# Reading a nanobody's interface with an acetolactate synthase subunit

The target is the small subunit of acetolactate synthase from Chloroflexota, or possibly one domain of it. The binder is a 115-residue nanobody.

Target sequence: MVGMLVENYPGVLSQVIRLFSRKGYNIQSVAVDTTDNPDITRITIITYGDEMAAQFILRQLHKQVAVIAAKLLDRSSCVQRGLVMVKLASDTKEKRDEIIQVVNIFRGQIVDINQECLTVSITGDLEKIEAFIKLAEHFGILEIVQSGIVALDRGKTTIFDNN

Starting nanobody: QVQLQESGGGLVQAGGSLRLSCAVSGIILSKYFHYWYRQAPGKQRELVAIITPSGSPLYADSAKGRFTISRDNTKNTVYLQMDNLKPEDTAVYYCNARRRGVEYWGQGTQVTVSS

Modelled complex:
């Protein structure tokens, strides 16, 4: 999981993403938005691969002039969150009741309902979201959308850590 | 022609203060990100501080609470106020300006902190 700060100008996101595609790295998740400073964009990227691939990507990111800061975000030292919304088929009362029970176990919310389907919202870390999606496959996923994962180091450590 | 020139370095005792200046010509200061980096002998260049186009400061964790970046758009100059200096702060300090993937570097100024 890689976190970075970049200049906020037209085309900067494409410039960063091209680094990953040119090196053949497949991106699992991207979260992008401005920070409290409108001149700066925060990007969180999860790629498939090991720590060696992640370190290589980090070195390449630091060579990009538009990259202000970049860091590997370790799951053991970070808080992370994402949101998933899943539209589930629910054509029987029994199926609807089972979905509601699973959603309550995951501390999610039902955000839309009709006679044929439920739309569910789950917030959590990557593992919680993945676990819910696996369970949801049994009900029949009509549609799914995810925000991507955002993360911060715990405590006072920031992305400007010179380690 | 864009030019960045650092000044204000020198020798100072631990616990002392220095103010570095980066005189900038050939650009509009407020359109650029401005950086201070430092490099100690045998070490990699490291970030010290940033001032954004909007004027917001950002600091490396090692600089927080001791260093202050600022700018004066009328003098076209960027400053780094360094307080409570430590021997570990001994390095060549560089100013840098960036906008939309283009960057300019100064030549550096030596800061030496004796114990």
């Amino acid at each position: 999981m890689v976190g970075m700060l970049v200049e906020n100008y037209p085309g900067v996101l494409s410039q960063v993403i091209r680094l990953f595609s040119r090196k053949g790295y497949n991106i699992q998740s991207v979260a992008v938005d401005t920070t409290d400073n409108p001149d700066i964009t925060r990007i969180t990227i999860i790629t498939y691969g090991d720590e060696m691939a992640a370190q290589f990507i980090l070195r390449q990111l630091h060579k990009q002039v538009a990259v202000i800061a970049a860091k590997l975000l370790d799951r053991s030292s970070c808080v992370q969150r994402g949101l998933v919304m899943v539209k589930l088929a629910s054509d029987t009362k029994e199926k609807r009741d089972e979905i509601i029970q699973v959603v309550n176990i995951f501390r999610g919310q039902i955000v839309d309902i009709n006679q044929e389907c439920l739309t569910v919202s789950i917030t959590g870390d990557l593992e919680k979201i993945e676990a819910f999606i696996k369970l949801a496959e049994h009900f029949g996923i009509l549609e799914i959308v995810q925000s991507g994962i955002v993360a911060l180091d715990r405590g006072k450590t920031t992305i400007f850590d010179n380690n | 022609q864009v030019q960045l020139q650092e000044s204000g370095g020198g020798l100072v005792q631990a616990g002392g203060s220095l103010r570095l200046s980066c005189a900038v010509s050939g650009i509009i200061l407020s359109k650029y990100f401005h950086y201070w980096y430092r490099q100690a002998p045998g070490k990699q260049r490291e970030l010290v501080a940033i001032i954004t186009p909007s004027g917001s400061p950002l600091y490396a964790d090692s600089a927080k609470g001791r260093f202050t970046i600022s700018r004066d758009n009328t003098k076209n100059t960027v400053y780094l106020q360094m307080d409570n200096l430590k021997p570990e702060d001994t390095a060549v300090y560089y100013c840098n300006a960036r906008r939309r993937g283009v960057e300019y570097w100064g030549q550096g100024t030596q800061v030496t902190v004796s114990s």

Numbering runs sequentially along each chain, not by an antibody scheme. The target's site combines strand residues Glu7, Ile40 and Ile68 with loop residues Asn8, Tyr9, Pro10, Asn37, Asp39, Val65, Thr158, Phe160 and Asp161.

All structures and binding effects here are computed, not measured, and may be mistaken. Each variant edits the best nanobody so far, called the reference, and is compared with it.

## 1. R100E

The binder's Arg100, in CDR3, packs against target Tyr9 and hydrogen-bonds through its backbone to target Glu7. Is R100E an upgrade over the reference?

No, it is predicted to be a sideways move. Glu100 keeps the Tyr9 contact but loses the bond. Binder Tyr35 now bonds to Glu7, while binder Thr52 and Leu58 reach target Ile40. A positive charge here appears dispensable.

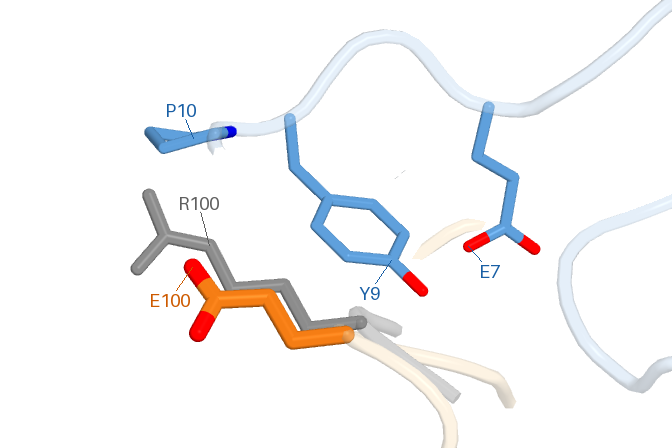
R100E near target Glu7, Tyr9 and Pro10, with the old side chain gray, the new one orange and target residues blue. Dashes in these pictures mark polar contacts in a single prediction; the text counts only contacts that most of the models share.

## 2. G101M

The binder's Gly101, in CDR3, only grazes target Glu7, Tyr9 and Val65. Does G101M make a better binder?

No, a worse one is predicted. The variant has no reliable pose, so its contacts cannot be read. The loop may need glycine's small size or backbone freedom.

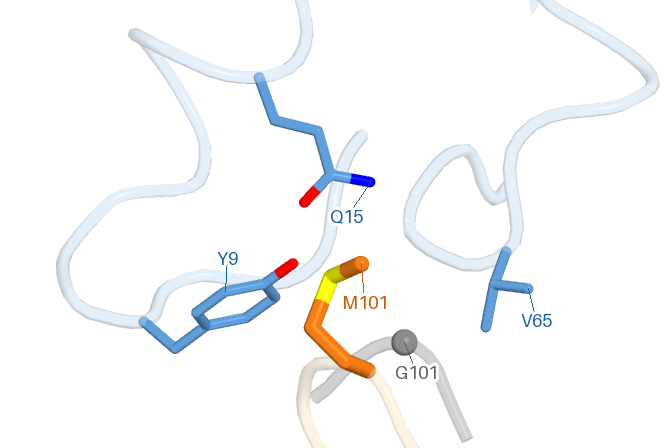
G101M near target Tyr9, Gln15 and Val65.

## 3. F33W and T52L

The binder's Phe33, in CDR1, rests against target Glu7, Asp39, Ile40 and Ile68. Its Thr52, in CDR2, touches and hydrogen-bonds to target Asn37. Should we worry that F33W with T52L might wreck binding?

Yes, binding is predicted to worsen greatly, and no convincing pose emerges. Tryptophan may crowd the site, and leucine lacks threonine's hydroxyl, but their effects cannot be separated.

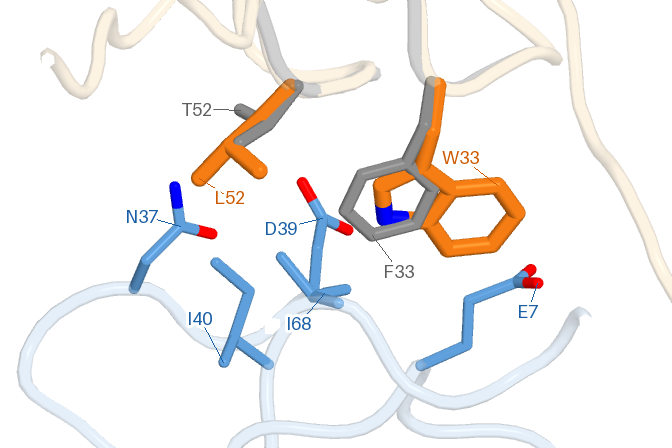
F33W and T52L laid onto the earlier design's pose, near target Glu7, Asn37, Asp39, Ile40 and Ile68.

## 4. S54G

The binder's Ser54, in CDR2, hydrogen-bonds to target Asp39 through both backbone and side chain. Is it correct that the S54G variant outperforms the reference?

No, predicted performance is on par. Gly54 keeps the backbone bond, suggesting that the hydroxyl adds little.

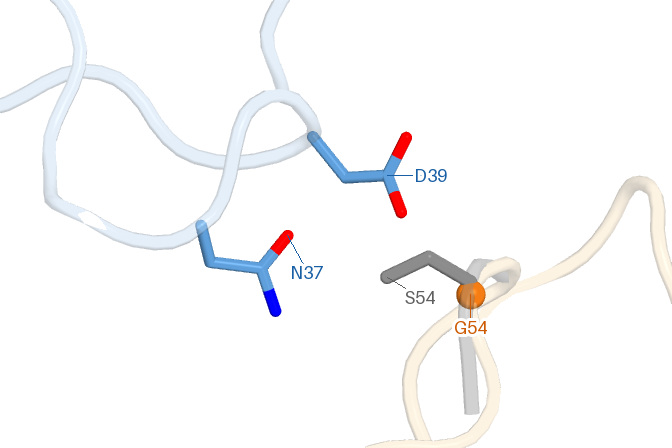
S54G near target Asn37 and Asp39.

## 5. P53K

The binder's Pro53, in CDR2, lies against target Asp39. Would swapping the reference for the P53K variant improve our hit?

No, the modelled change is lateral. Lys53 keeps the packing and forms a salt bridge with Asp39, but binder Ser54 loses both bonds to that residue. Gain and loss may cancel.

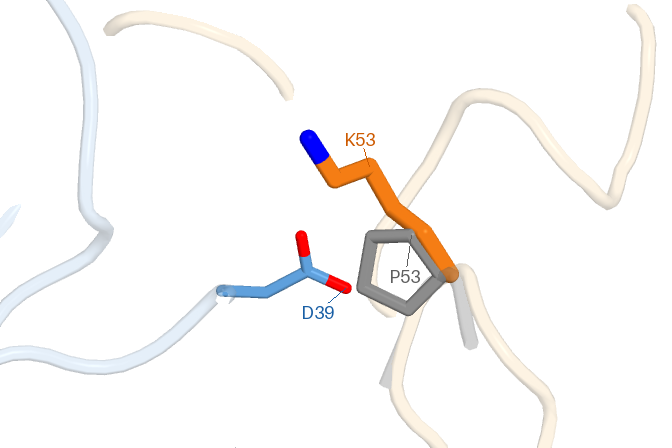
P53K beside target Asp39.

## 6. F33L

The binder's Phe33 sets its ring against target Glu7, Asp39, Ile40 and Ile68. Is F33L alone an upgrade?

No, it is a predicted downgrade, with an uncertain pose. Leucine is also hydrophobic, so the ring's size and flat shape probably matter.

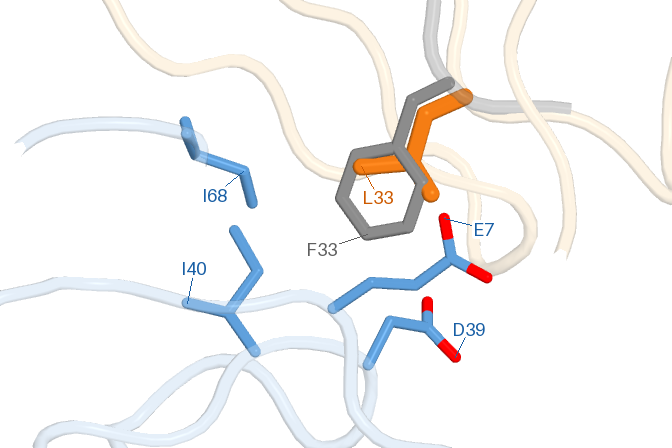
F33L near target Glu7, Asp39, Ile40 and Ile68.

## 7. S56K

The binder's Ser56, in CDR2, just brushes target Asn37. Does S56K make a better binder?

No, it is predicted to be no different. Lys56 packs against Asn37, but contact with this polar loop residue apparently earns little.

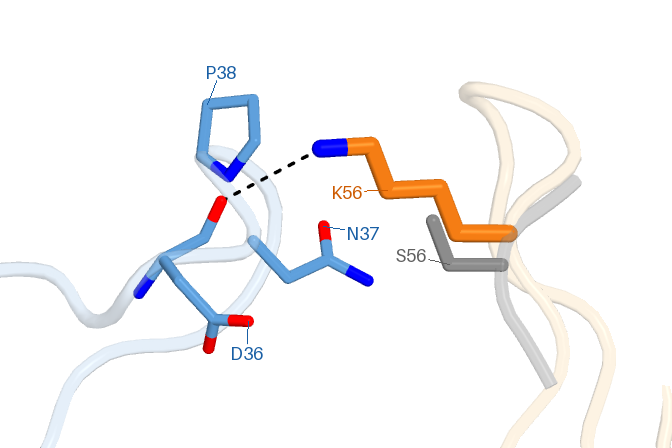
S56K near target Asp36, Asn37 and Pro38.

## 8. S56G

The binder's Ser56 still has only its faint contact with target Asn37. Is there reason to fear that S56G will wreck binding?

No, it is expected to enhance it, and this variant becomes the reference. Gly56 remains at the margin. Binder Tyr35 bonds to target Glu7, and binder Thr52 and Leu58 reach target Ile40. Meanwhile, binder Phe33 leaves target Ile40 and Ile68, and binder Arg100 loses its Glu7 bond.

R100E gains the same contacts without predicted benefit, so they hardly explain the result. Glycine may instead ease the CDR2 turn.

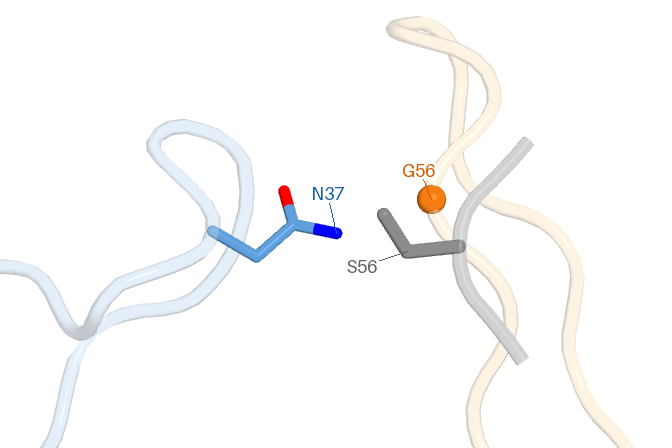
S56G beside target Asn37.

## 9. R98V

The binder's Arg98, in CDR3, packs against target Val65 and hydrogen-bonds to its backbone. Is it fair to say that R98V outperforms the reference?

No, the two are predicted to be on par. Val98 keeps only the packing. Binder Phe33 and Arg100 recover their starting contacts, perhaps compensating, while binder Tyr35 loses its bond to target Glu7.

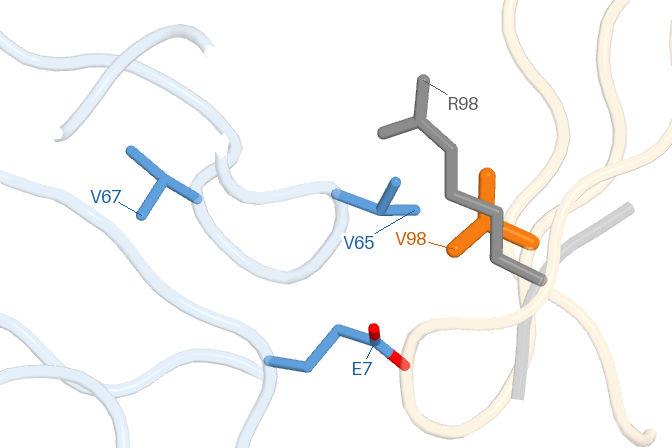
R98V near target Glu7, Val65 and Val67.

## 10. F33T and G101E

The binder's Phe33 now packs against target Glu7 and Asp39, and its Gly101 skims target Tyr9 and Val65. Would adopting F33T with G101E improve our hit?

No, a setback is predicted. Thr33 makes no lasting contact, and Glu101 only grazes target Tyr9, Gln15 and Val65. Binder Tyr35 loses its Glu7 bond, and new contacts with target Asn37, Thr158 and Phe160 evidently fail to compensate. Either edit could be responsible.

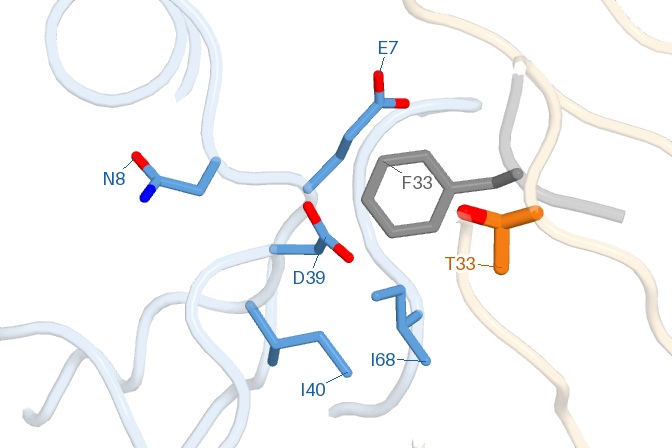
F33T near target Glu7, Asn8, Asp39, Ile40 and Ile68.

## 11. F33L and E103F

The binder's Phe33 touches target Glu7 and Asp39, while its Glu103, in CDR3, packs against target Val65. Is F33L with E103F an upgrade?

No, it is modelled as a downgrade. Leu33 touches target Glu7 and Ile68 but not Asp39, and Phe103 finds no stable partner. The Glu7 hydrogen bond passes from binder Tyr35 to Arg100's backbone. F33L is unfavorable alone in an earlier variant, so E103F need not be to blame.

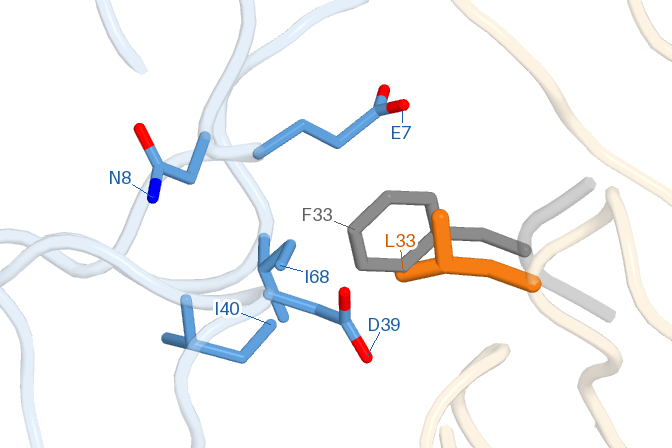
F33L near target Glu7, Asn8, Asp39, Ile40 and Ile68.

## 12. L58V

The binder's Leu58, in CDR2, packs against target Ile40 and Phe160. Does L58V make a better binder?

Yes, it is predicted to, and the edit joins the reference. Val58 touches only Phe160. Losing a contact does not explain the gain, though a compact, beta-branched side chain may fit more comfortably or steady the binder's strand.

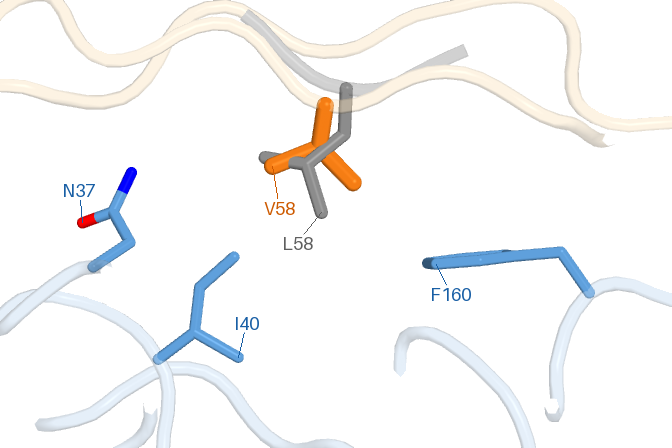
L58V near target Asn37, Ile40 and Phe160.

## 13. R98K and E103Q

The binder's Arg98 packs against target Glu7 and Val65 and bonds to Val65's backbone. Its Glu103 also touches Val65. Should we worry that R98K with E103Q might wreck binding?

No, binding is expected to improve, and both edits carry forward. Lys98 keeps both Val65 interactions but leaves Glu7, while Gln103 still touches Val65. Removing a negative charge might suit this acidic site, but the contacts show no clear cause, and neither edit is tested alone.

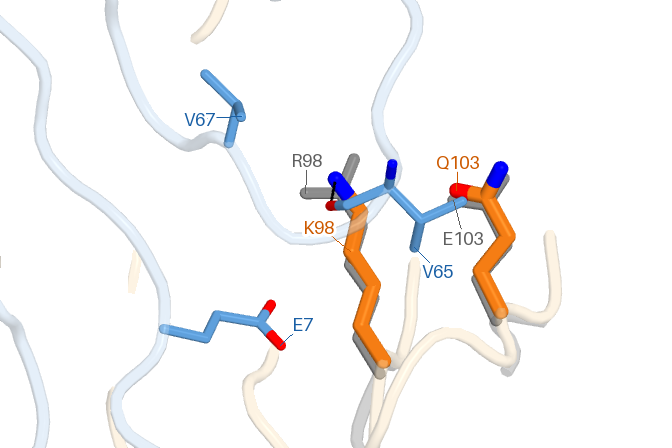
R98K and E103Q near target Glu7, Val65 and Val67.

## 14. Y59W

The binder's Tyr59, in CDR2, scarcely reaches target Phe160. Is it correct that Y59W outperforms the reference?

No, computed performance is level. Trp59 is just as peripheral, so the larger ring probably has nothing more to grip.

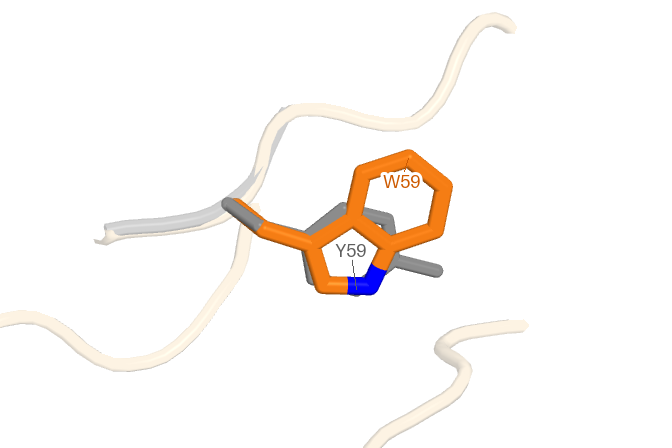
Y59W, with no target residue close enough to be drawn.

## 15. I50P and V102W

The binder's Ile50, in CDR2, packs against target Ile68, and its Val102, in CDR3, brushes target Val65. Would switching to I50P with V102W improve our hit?

No, the predicted change is lateral. Pro50 has no consistent contact, and Trp102 stays marginal. Binder Ser54 and Pro57's backbone gain bonds to target Asn37, and binder Val58 reaches target Ile40, possibly offsetting the loss.

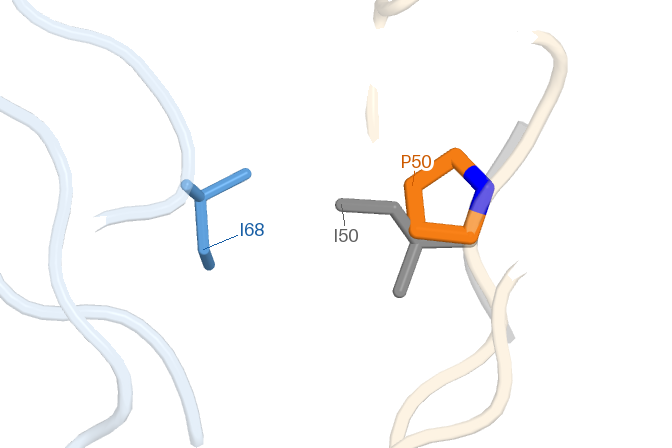
I50P near target Ile68.

## 16. G101S

The binder's Gly101 now hydrogen-bonds through its backbone to target Tyr9. Is G101S an upgrade?

No, it is predicted to be a large downgrade. Ser101 loses the bond and only skims target Tyr9 and Val65. Binder Ile50 leaves target Ile68, although framework residues gain contacts with target Phe160 and Asn162. Even a small side chain seems to disturb this loop.

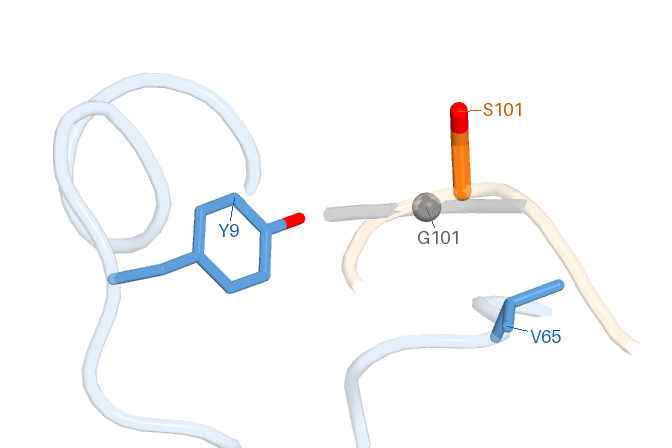
G101S near target Tyr9 and Val65.

## 17. T52S and S54D

The binder's Thr52 bonds to target Asn37 and Asp39 and packs against both, plus target Ile40. Its Ser54 also bonds to Asp39. Does T52S with S54D make a better binder?

No, a far worse one is predicted. Ser52 keeps its bonds but packs only against Asp39. Asp54 retains the backbone bond while placing its negative charge beside Asp39's. Repulsion and lost packing are both plausible causes.

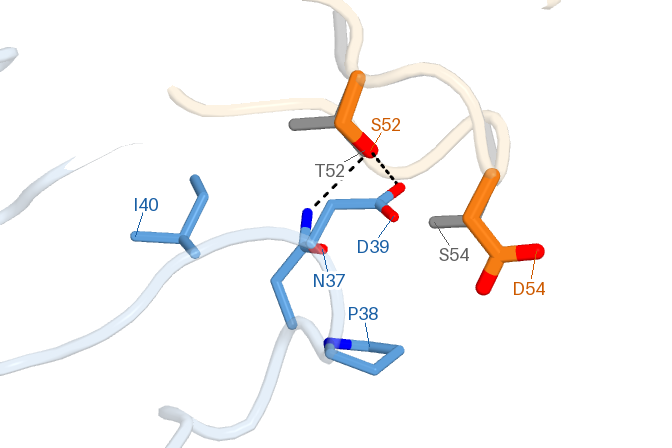
T52S and S54D near target Asn37, Pro38, Asp39 and Ile40.

## 18. G101L

The binder's Gly101 still holds target Tyr9 by a backbone hydrogen bond. Might G101L wreck binding?

Yes, binding is predicted to worsen sharply. Leu101 merely grazes target Tyr9, Gln15 and Val65, and the Tyr9 bond shifts to binder Arg100's backbone. Small and large replacements both fare poorly, suggesting that the loop needs a shape glycine adopts most easily.

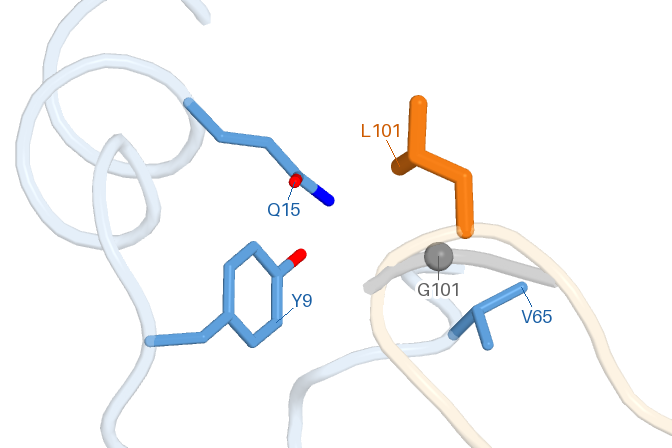
G101L near target Tyr9, Gln15 and Val65.

## What this target wants from a binder

The best design carries S56G, L58V, R98K and E103Q. It is predicted to bind far better than the starting nanobody, with moderate confidence in the modelled interface.

Final nanobody: QVQLQESGGGLVQAGGSLRLSCAVSGIILSKYFHYWYRQAPGKQRELVAIITPSGGPVYADSAKGRFTISRDNTKNTVYLQMDNLKPEDTAVYYCNAKRRGVQYWGQGTQVTVSS

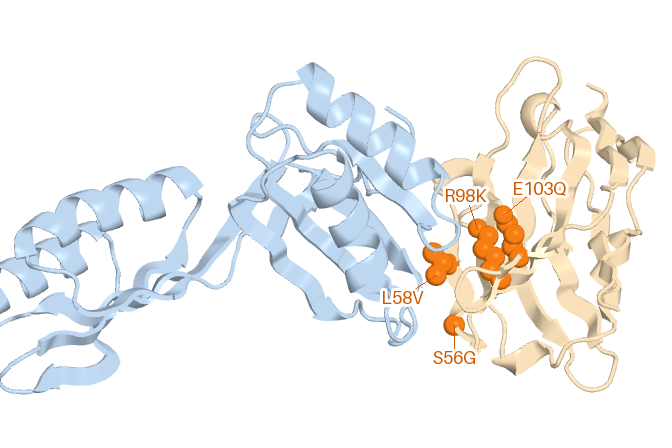
The final complex, with the target pale blue, the binder pale orange and side chains that differ from the start as orange spheres.

The predictions favor keeping binder Phe33 against target Glu7 and Asp39, and binder Gly101 beside target Tyr9. In CDR2, they favor glycine at 56 and valine at 58, which joins framework Leu47 against target Phe160. Binder Thr52, with a hydroxyl for target Asn37 and Asp39 and packing against target Ile40, looks worth keeping, though it is never edited alone. Against target Val65, binder Lys98 and neutral Gln103 are favored as a pair.

Binder Tyr35 and Asp61 add hydrogen bonds to target Glu7 and Thr158, but neither is edited. Binder positions 53, 59 and 100 tolerate the replacements tried, and 54 tolerates glycine.

The predictions argue against replacing the ring at binder position 33 or adding a side chain at 101, and, less certainly, against placing an acid beside target Asp39.